How can a small helical protein cover a surface that mixes oily side chains, tyrosine rings and charged groups? That is the chemical problem at this site on an SCP domain-containing protein from Saponaria officinalis, where a sheet is bordered by helices and loops. Burying nonpolar surface is generally favorable, while burying a charge without a partner is costly.

Target sequence: MRLLSLCTFITILSTISFTCRADDIQKQFLDTHNVARSQSRGPSPNLEGHLGFGSPYGENYKYGYGAFGPEQTVNTWISERSDYNHDSNTCKAKSDCSHYTQVVWRNSVYVGCAITYCGAGWPYVACEYYPPGNIPGQSPY

Starting minibinder, 79 residues: SREAMDKIMASLSDPQPVLFLQFIAIMKLIKILAKKELKESDSEEDRKEIRKFYGKLAKEALKAYKARMKKIKEEEAKQ

Structures and outcomes here are computed rather than measured, with each variant ranked by how a structure prediction model scores its interface. At the start, binder helix 2 lies across the target's sheet, helix 1 meets a loop, and helix 3 rests against the target's N-terminal helix. Every substitution is made in the binder, and each variant is built from and compared with the working design, the best so far.

Problem: What happens when Pro17, in helix 2, changes to Lys?

Solution: The variant ranks higher and becomes the working design. Lys17 rests against target Tyr110, as proline does. The gains appear in helix 1, where binder Arg2 reaches target Pro132, Asp6 hydrogen-bonds to target Tyr130, and Met9 lies against the same ring. Removing proline's backbone constraint may let helix 1 settle closer.

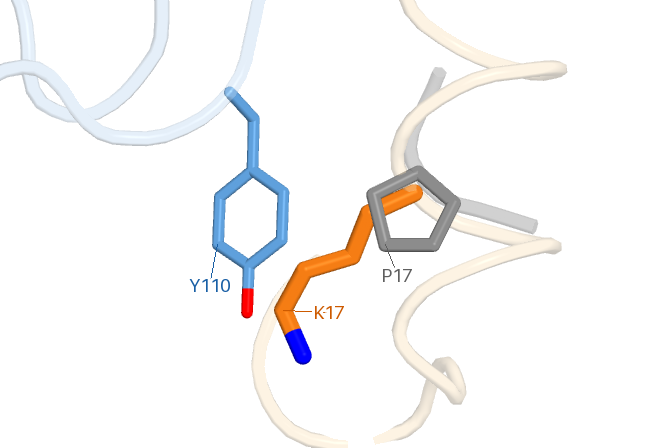
Pro17 to Lys beside target Tyr110, with the old side chain gray, the new one orange and target residues blue. Each close-up shows one of several predicted models, with close polar atoms joined by dashes; the text goes by what most predictions agree on, which may be fewer bonds.

Problem: How do Met5 to Phe in helix 1 and Leu29 to Ile in helix 2 fare together?

Solution: The pair is superior by the score, and both are kept. Phe5 retains methionine's contacts with target Pro56 and Tyr57 and adds Tyr130, plausibly suiting these ring-shaped neighbors. Ile29 covers the same sheet residues as leucine, including target Ala114, Ile115 and Tyr124. This variant cannot divide the credit.

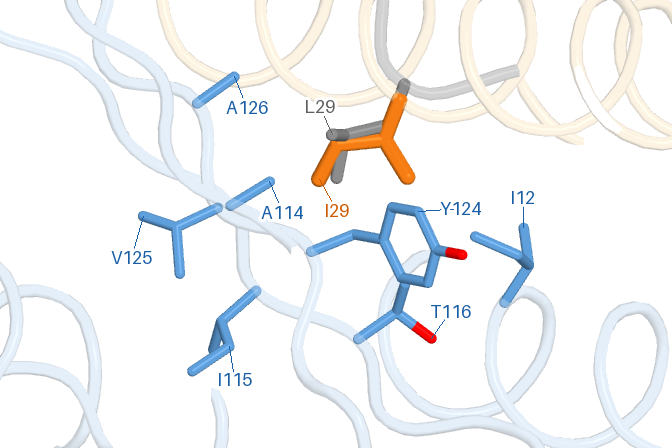
Leu29 to Ile among target Ala114, Ile115, Tyr124, Val125 and Ala126.

Problem: What follows from Leu21 to Ile and Ile30 to Val, both in helix 2?

Solution: This variant ranks lower and is set aside. Ile21 keeps target Val111, Glu128 and Tyr130 and gains Gly112, but loses Tyr110 and Tyr129. Val30 still meets target Ile12. Branching nearer the backbone may fit position 21 poorly, although the smaller valine could contribute.

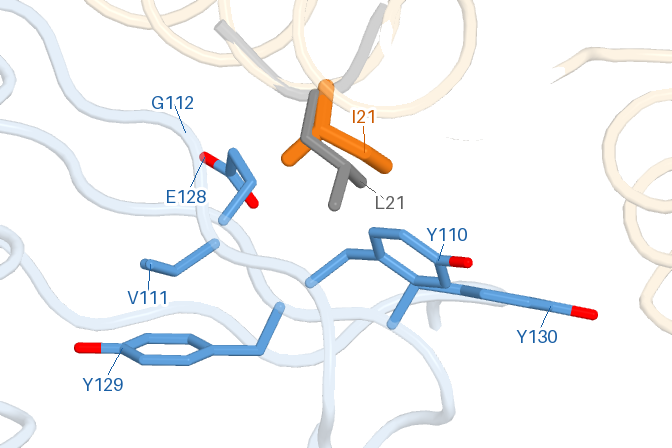
Leu21 to Ile near target Tyr110, Val111, Glu128 and Tyr130.

Problem: What comes of Phe5 to Leu in helix 1, with Asp14 to Leu and Ile26 to Leu in helix 2?

Solution: The result is far inferior by the score, so none is kept. Leu14 gains contact with target Glu48 and His50 but cannot make aspartate's hydrogen bond to Tyr110. Leu26 stays on target Ile16 while trading Thr15 and Phe18 for Ile12, and Leu5 keeps phenylalanine's partners. The missing hydrogen bond is one plausible cause among these changes.

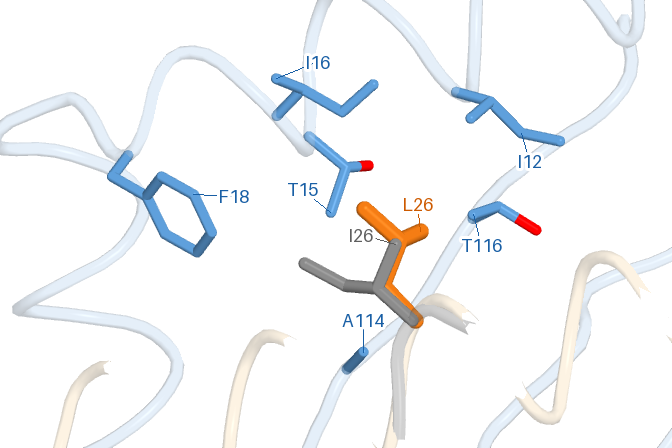
Ile26 to Leu beside target Ile12, Thr15, Ile16 and Phe18.

Problem: Where do Lys17 to Arg, Ile26 to Thr and Ile29 to Leu, all in helix 2, leave the design?

Solution: It ranks about the same, and the working design stands. Arg17 adds a hydrogen bond to target Tyr110, Leu29 covers the same sheet patch, and the smaller Thr26 only grazes the target. Binder Gln22 and Lys28 gain hydrogen bonds to the target's Thr15 backbone and Tyr57, respectively. These polar gains may offset looser packing.

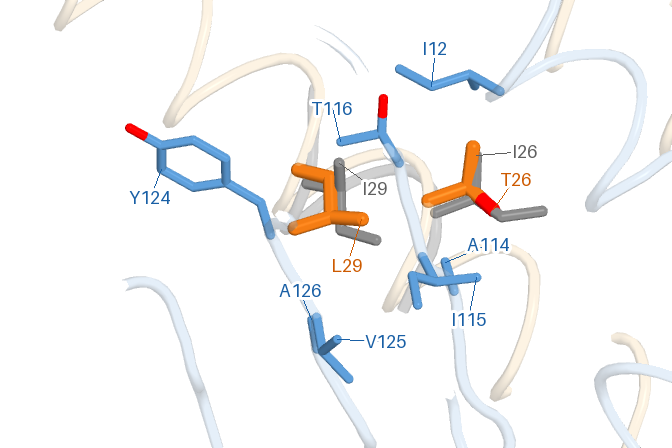
Ile29 to Leu and Ile26 to Thr near target Ile12, Ala114 and Tyr124.

Problem: What is the effect of Phe5 to Leu and Asp6 to Asn in helix 1, plus Phe53 to Lys in helix 3?

Solution: The combination ranks lower and is dropped. Leu5 keeps the same neighbors, and Asn6 preserves the hydrogen bond to target Tyr130. Phe53 lies against target Ser5 and Phe9, whereas Lys53 merely brushes Ser5. A charged chain probably replaces that ring poorly, though its effect is not isolated.

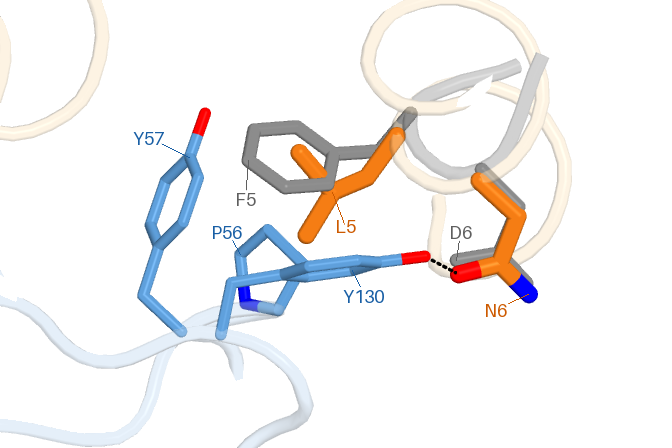
Phe5 to Leu and Asp6 to Asn with target Pro56, Tyr57 and Tyr130.

Problem: How does Ile32 to Leu, in helix 2, compare?

Solution: It is superior by the score and joins the working design. Isoleucine touches target Tyr61 and Tyr124, and leucine reaches Tyr63 as well. The two are the same size, so moving the branch outward seems to fit this tyrosine cluster better.

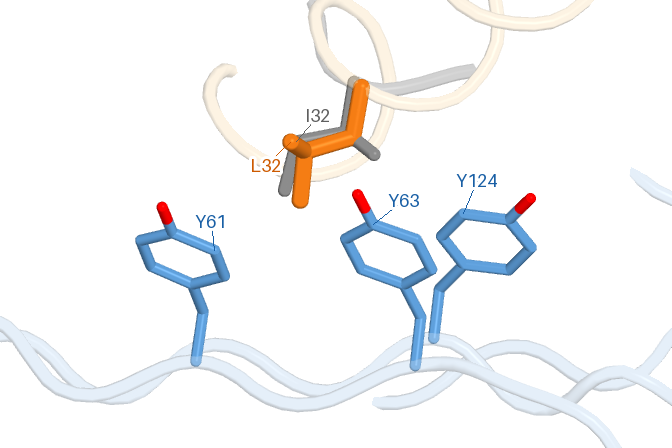
Ile32 to Leu against target Tyr61, Tyr63 and Tyr124.

Problem: What happens with Ala25 to Leu and Glu37 to Lys in helix 2?

Solution: The variant ranks far lower and is discarded. In the working design, Ala25 sits against target Cys113, Ala114 and Ala126, and Glu37 hydrogen-bonds to target Ser5. The model cannot place the variant reliably, so its contacts are unknown. Leucine may crowd the sheet, but the charge reversal could also matter.

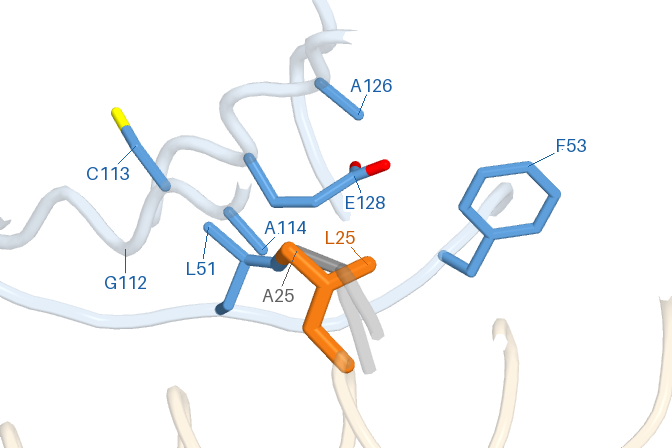
Ala25 to Leu near target Cys113, Ala114 and Ala126.

Problem: How does the design respond to Leu21 to Met and Ile24 to Asn in helix 2?

Solution: It is inferior by the score, and neither is retained. Met21 gives up target Tyr110 and Val111 while gaining Tyr57 and Tyr129. Asn24 keeps isoleucine's partners, target Tyr57 and Glu128, but offers them a polar amide. Either the shifted packing or partial burial of that amide could explain the decline.

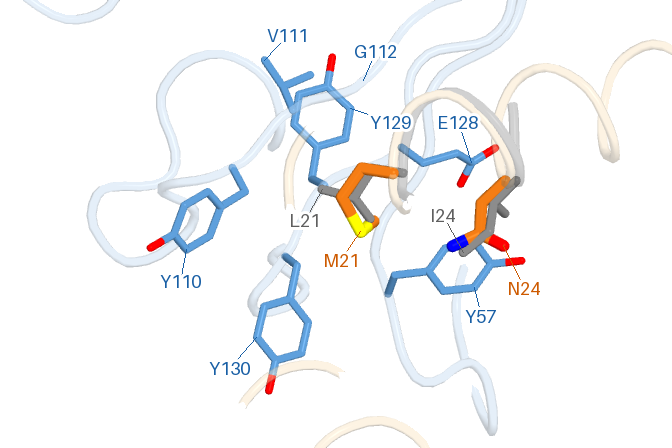
Leu21 to Met and Ile24 to Asn among target Tyr57, Tyr110, Val111 and Glu128.

Problem: What does Ile29 to Leu, in helix 2, do on its own?

Solution: It ranks lower, so Ile29 stays. Leucine keeps most of the sheet patch but loses target Thr116. Binder Leu32 also parts from target Tyr61, and Lys28 shifts from target Ala126 to Tyr57. Isoleucine appears to seat this stretch better, and the accompanying substitutions may have masked that in the earlier variant with Arg17.

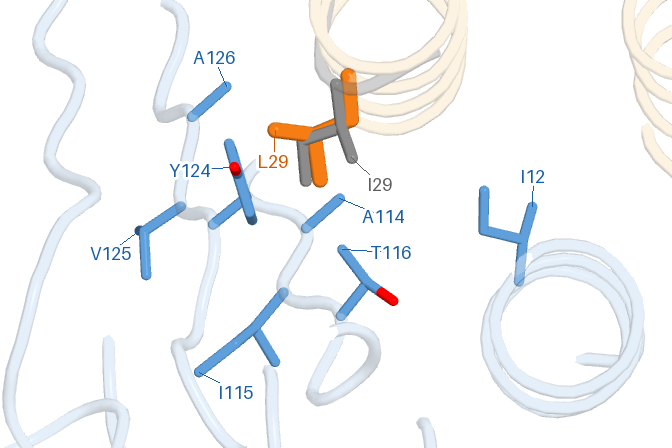
Ile29 to Leu over target Ala114, Ile115, Thr116 and Tyr124.

Problem: What results from Leu32 to Ala and Glu37 to Gly in helix 2, with Tyr65 to Phe in helix 3?

Solution: By the score this variant is inferior, and it is left behind. Ala32 loses target Tyr63 and scarcely reaches Tyr61 and Tyr124. Gly37 forfeits the hydrogen bond to target Ser5 and may loosen the helix. Position 65 only skims target Ile16 with either ring, making the helix 2 substitutions the likelier causes.

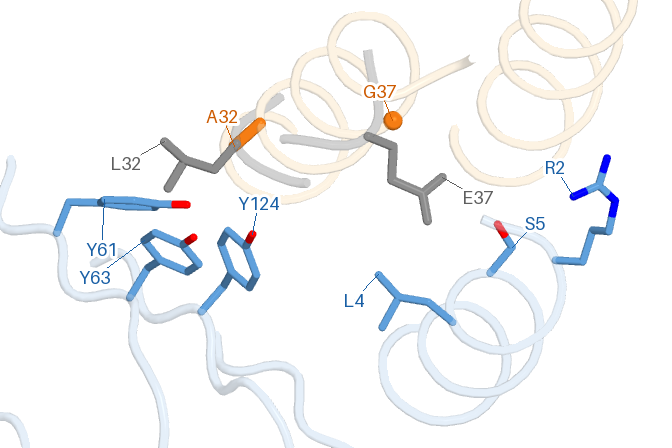
Leu32 to Ala and Glu37 to Gly with target Ser5, Tyr61, Tyr63 and Tyr124.

Problem: How do Leu32 to Val in helix 2 and Phe53 to Tyr in helix 3 fare?

Solution: The ranking is essentially unchanged, and neither is adopted. Val32 holds target Tyr61 and Tyr124 but loses Tyr63. Tyr53 keeps target Ser5 and Phe9, adds hydrogen bonds to their backbone and reaches Met1. A gain there may balance a loss at position 32, or both effects may be small.

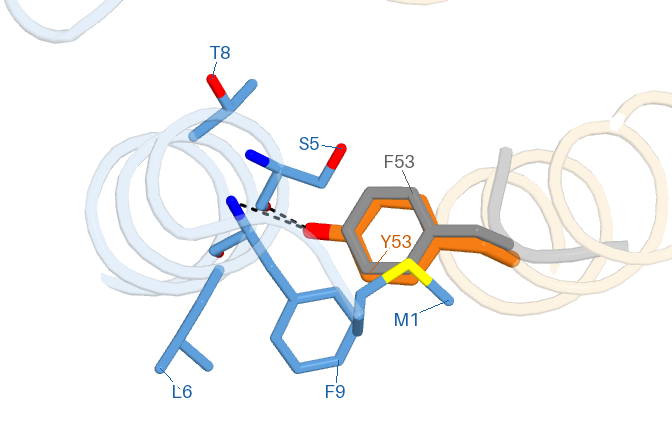
Phe53 to Tyr beside target Met1, Ser5 and Phe9.

Problem: What follows when Leu21, in helix 2, changes to Pro?

Solution: The variant is far inferior by the score, so Leu21 remains. Leucine contacts target Tyr110, Val111, Glu128 and Tyr130, while proline yields no dependable arrangement of the complex. Proline lacks both leucine's reach and a backbone hydrogen-bond donor, so it probably disrupts the packing and the helix together.

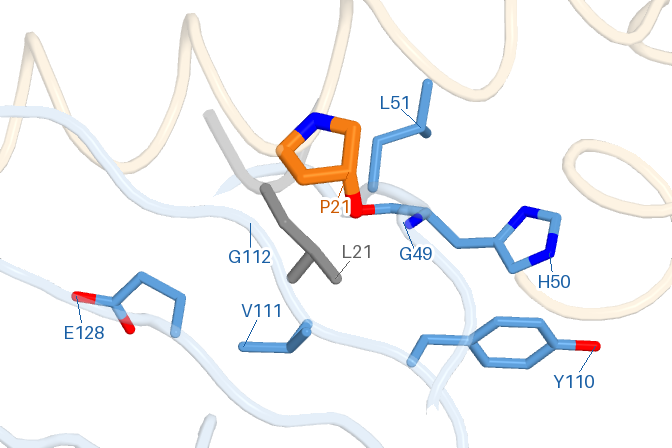
Leu21 to Pro near target Tyr110, Val111 and Glu128.

Problem: What do Leu21 to His, Ile30 to Phe and Lys36 to Leu do together in helix 2?

Solution: They rank far lower and are not carried forward. In the working design, Leu21 occupies the patch around target Val111, Ile30 meets target Ile12, and Lys36 lies on target Trp122. The variant's placement is too uncertain for contacts to explain the result. A polar ring at 21 or extra bulk at 30 could be responsible.

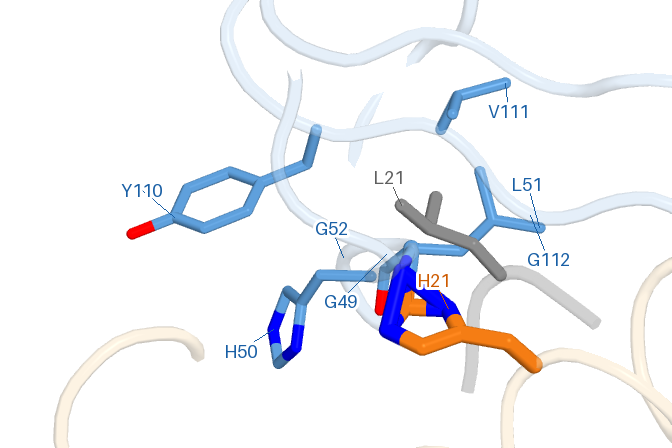
Leu21 to His near target His50, Leu51, Tyr110 and Val111.

Problem: What comes of Ile24 to Leu and Leu33 to Met in helix 2, with Glu45 to Lys in helix 3?

Solution: This variant ranks higher, and all three enter the working design. Met33 keeps target Thr8 and Tyr124 and adds Ile12, which binder Ile30 releases. Leu24 stays on target Tyr57 but leaves Glu128, and position 45 has no lasting contact in either form. Flexible methionine may bridge the target's helix and sheet better, though no single substitution can be credited.

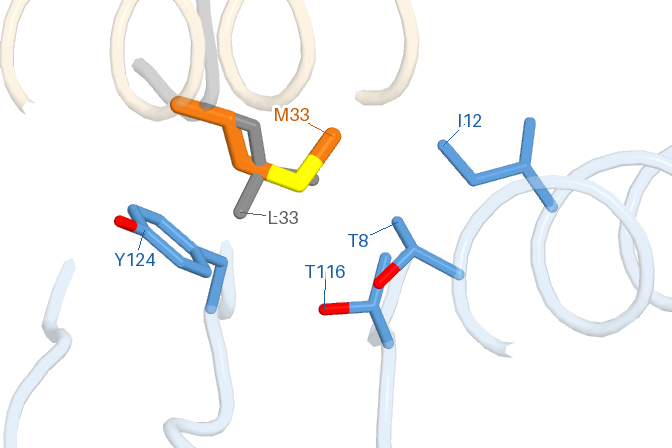
Leu33 to Met among target Thr8, Ile12, Thr116 and Tyr124.

Problem: How does Leu57 to Glu, in helix 3, compare?

Solution: It is about level by the score, and Leu57 stays. Glu57 retains target Phe9 and adds Ser5, while binder Gln22 and Ile26 lose target Phe18 and Ile16, respectively. The position may be exposed enough for glutamate's charge to remain in water.

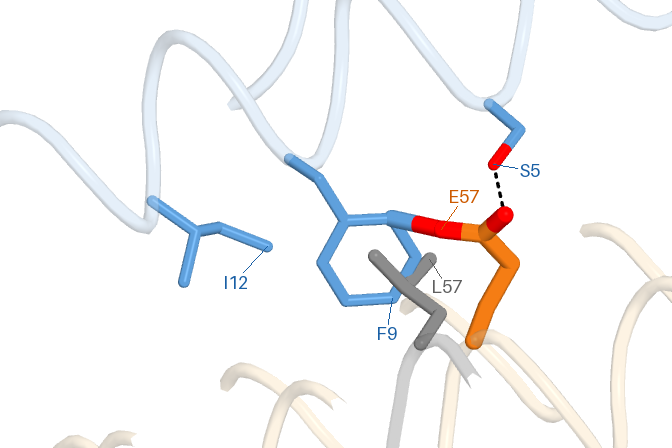
Leu57 to Glu beside target Ser5, Phe9 and Ile12.

The best design overall carries Met5 to Phe, Pro17 to Lys, Ile24 to Leu, Leu29 to Ile, Ile32 to Leu, Leu33 to Met and Glu45 to Lys. It ranks far higher than the start, and its interface is predicted with confidence.

Final sequence: SREAFDKIMASLSDPQKVLFLQFLAIMKIIKLMAKKELKESDSEKDRKEIRKFYGKLAKEALKAYKARMKKIKEEEAKQ

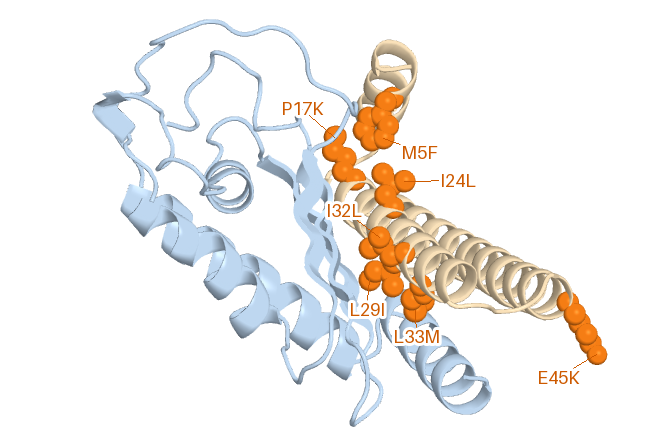
The final complex, with the target pale blue, the binder pale orange and side chains that differ from the start as orange spheres.

Against this target, the predictions favor a closely fitted nonpolar face on binder helix 2: Leu21 by target Tyr110 and Val111, a small Ala25 against the sheet, beta-branched Ile29 beside it, and Leu32 in the tyrosine cluster. Shape matters, since leucine and isoleucine rank in opposite orders at 29 and 32. Lysine is also favored over proline at 17.

Around that core, with evidence only from combined substitutions, the predictions favor binder Phe5, Leu24 and Met33, an aromatic ring at 53, and a hydrogen-bond partner for target Tyr110 at 14. Binder position 57 tolerates a negative charge. The clearest thing to avoid is proline at 21. Other replacements there, bulk at 25, an amide at 24, alanine at 32, glycine or lysine at 37, and lysine at 53 also warrant caution, as each appears only in lower-ranking combinations.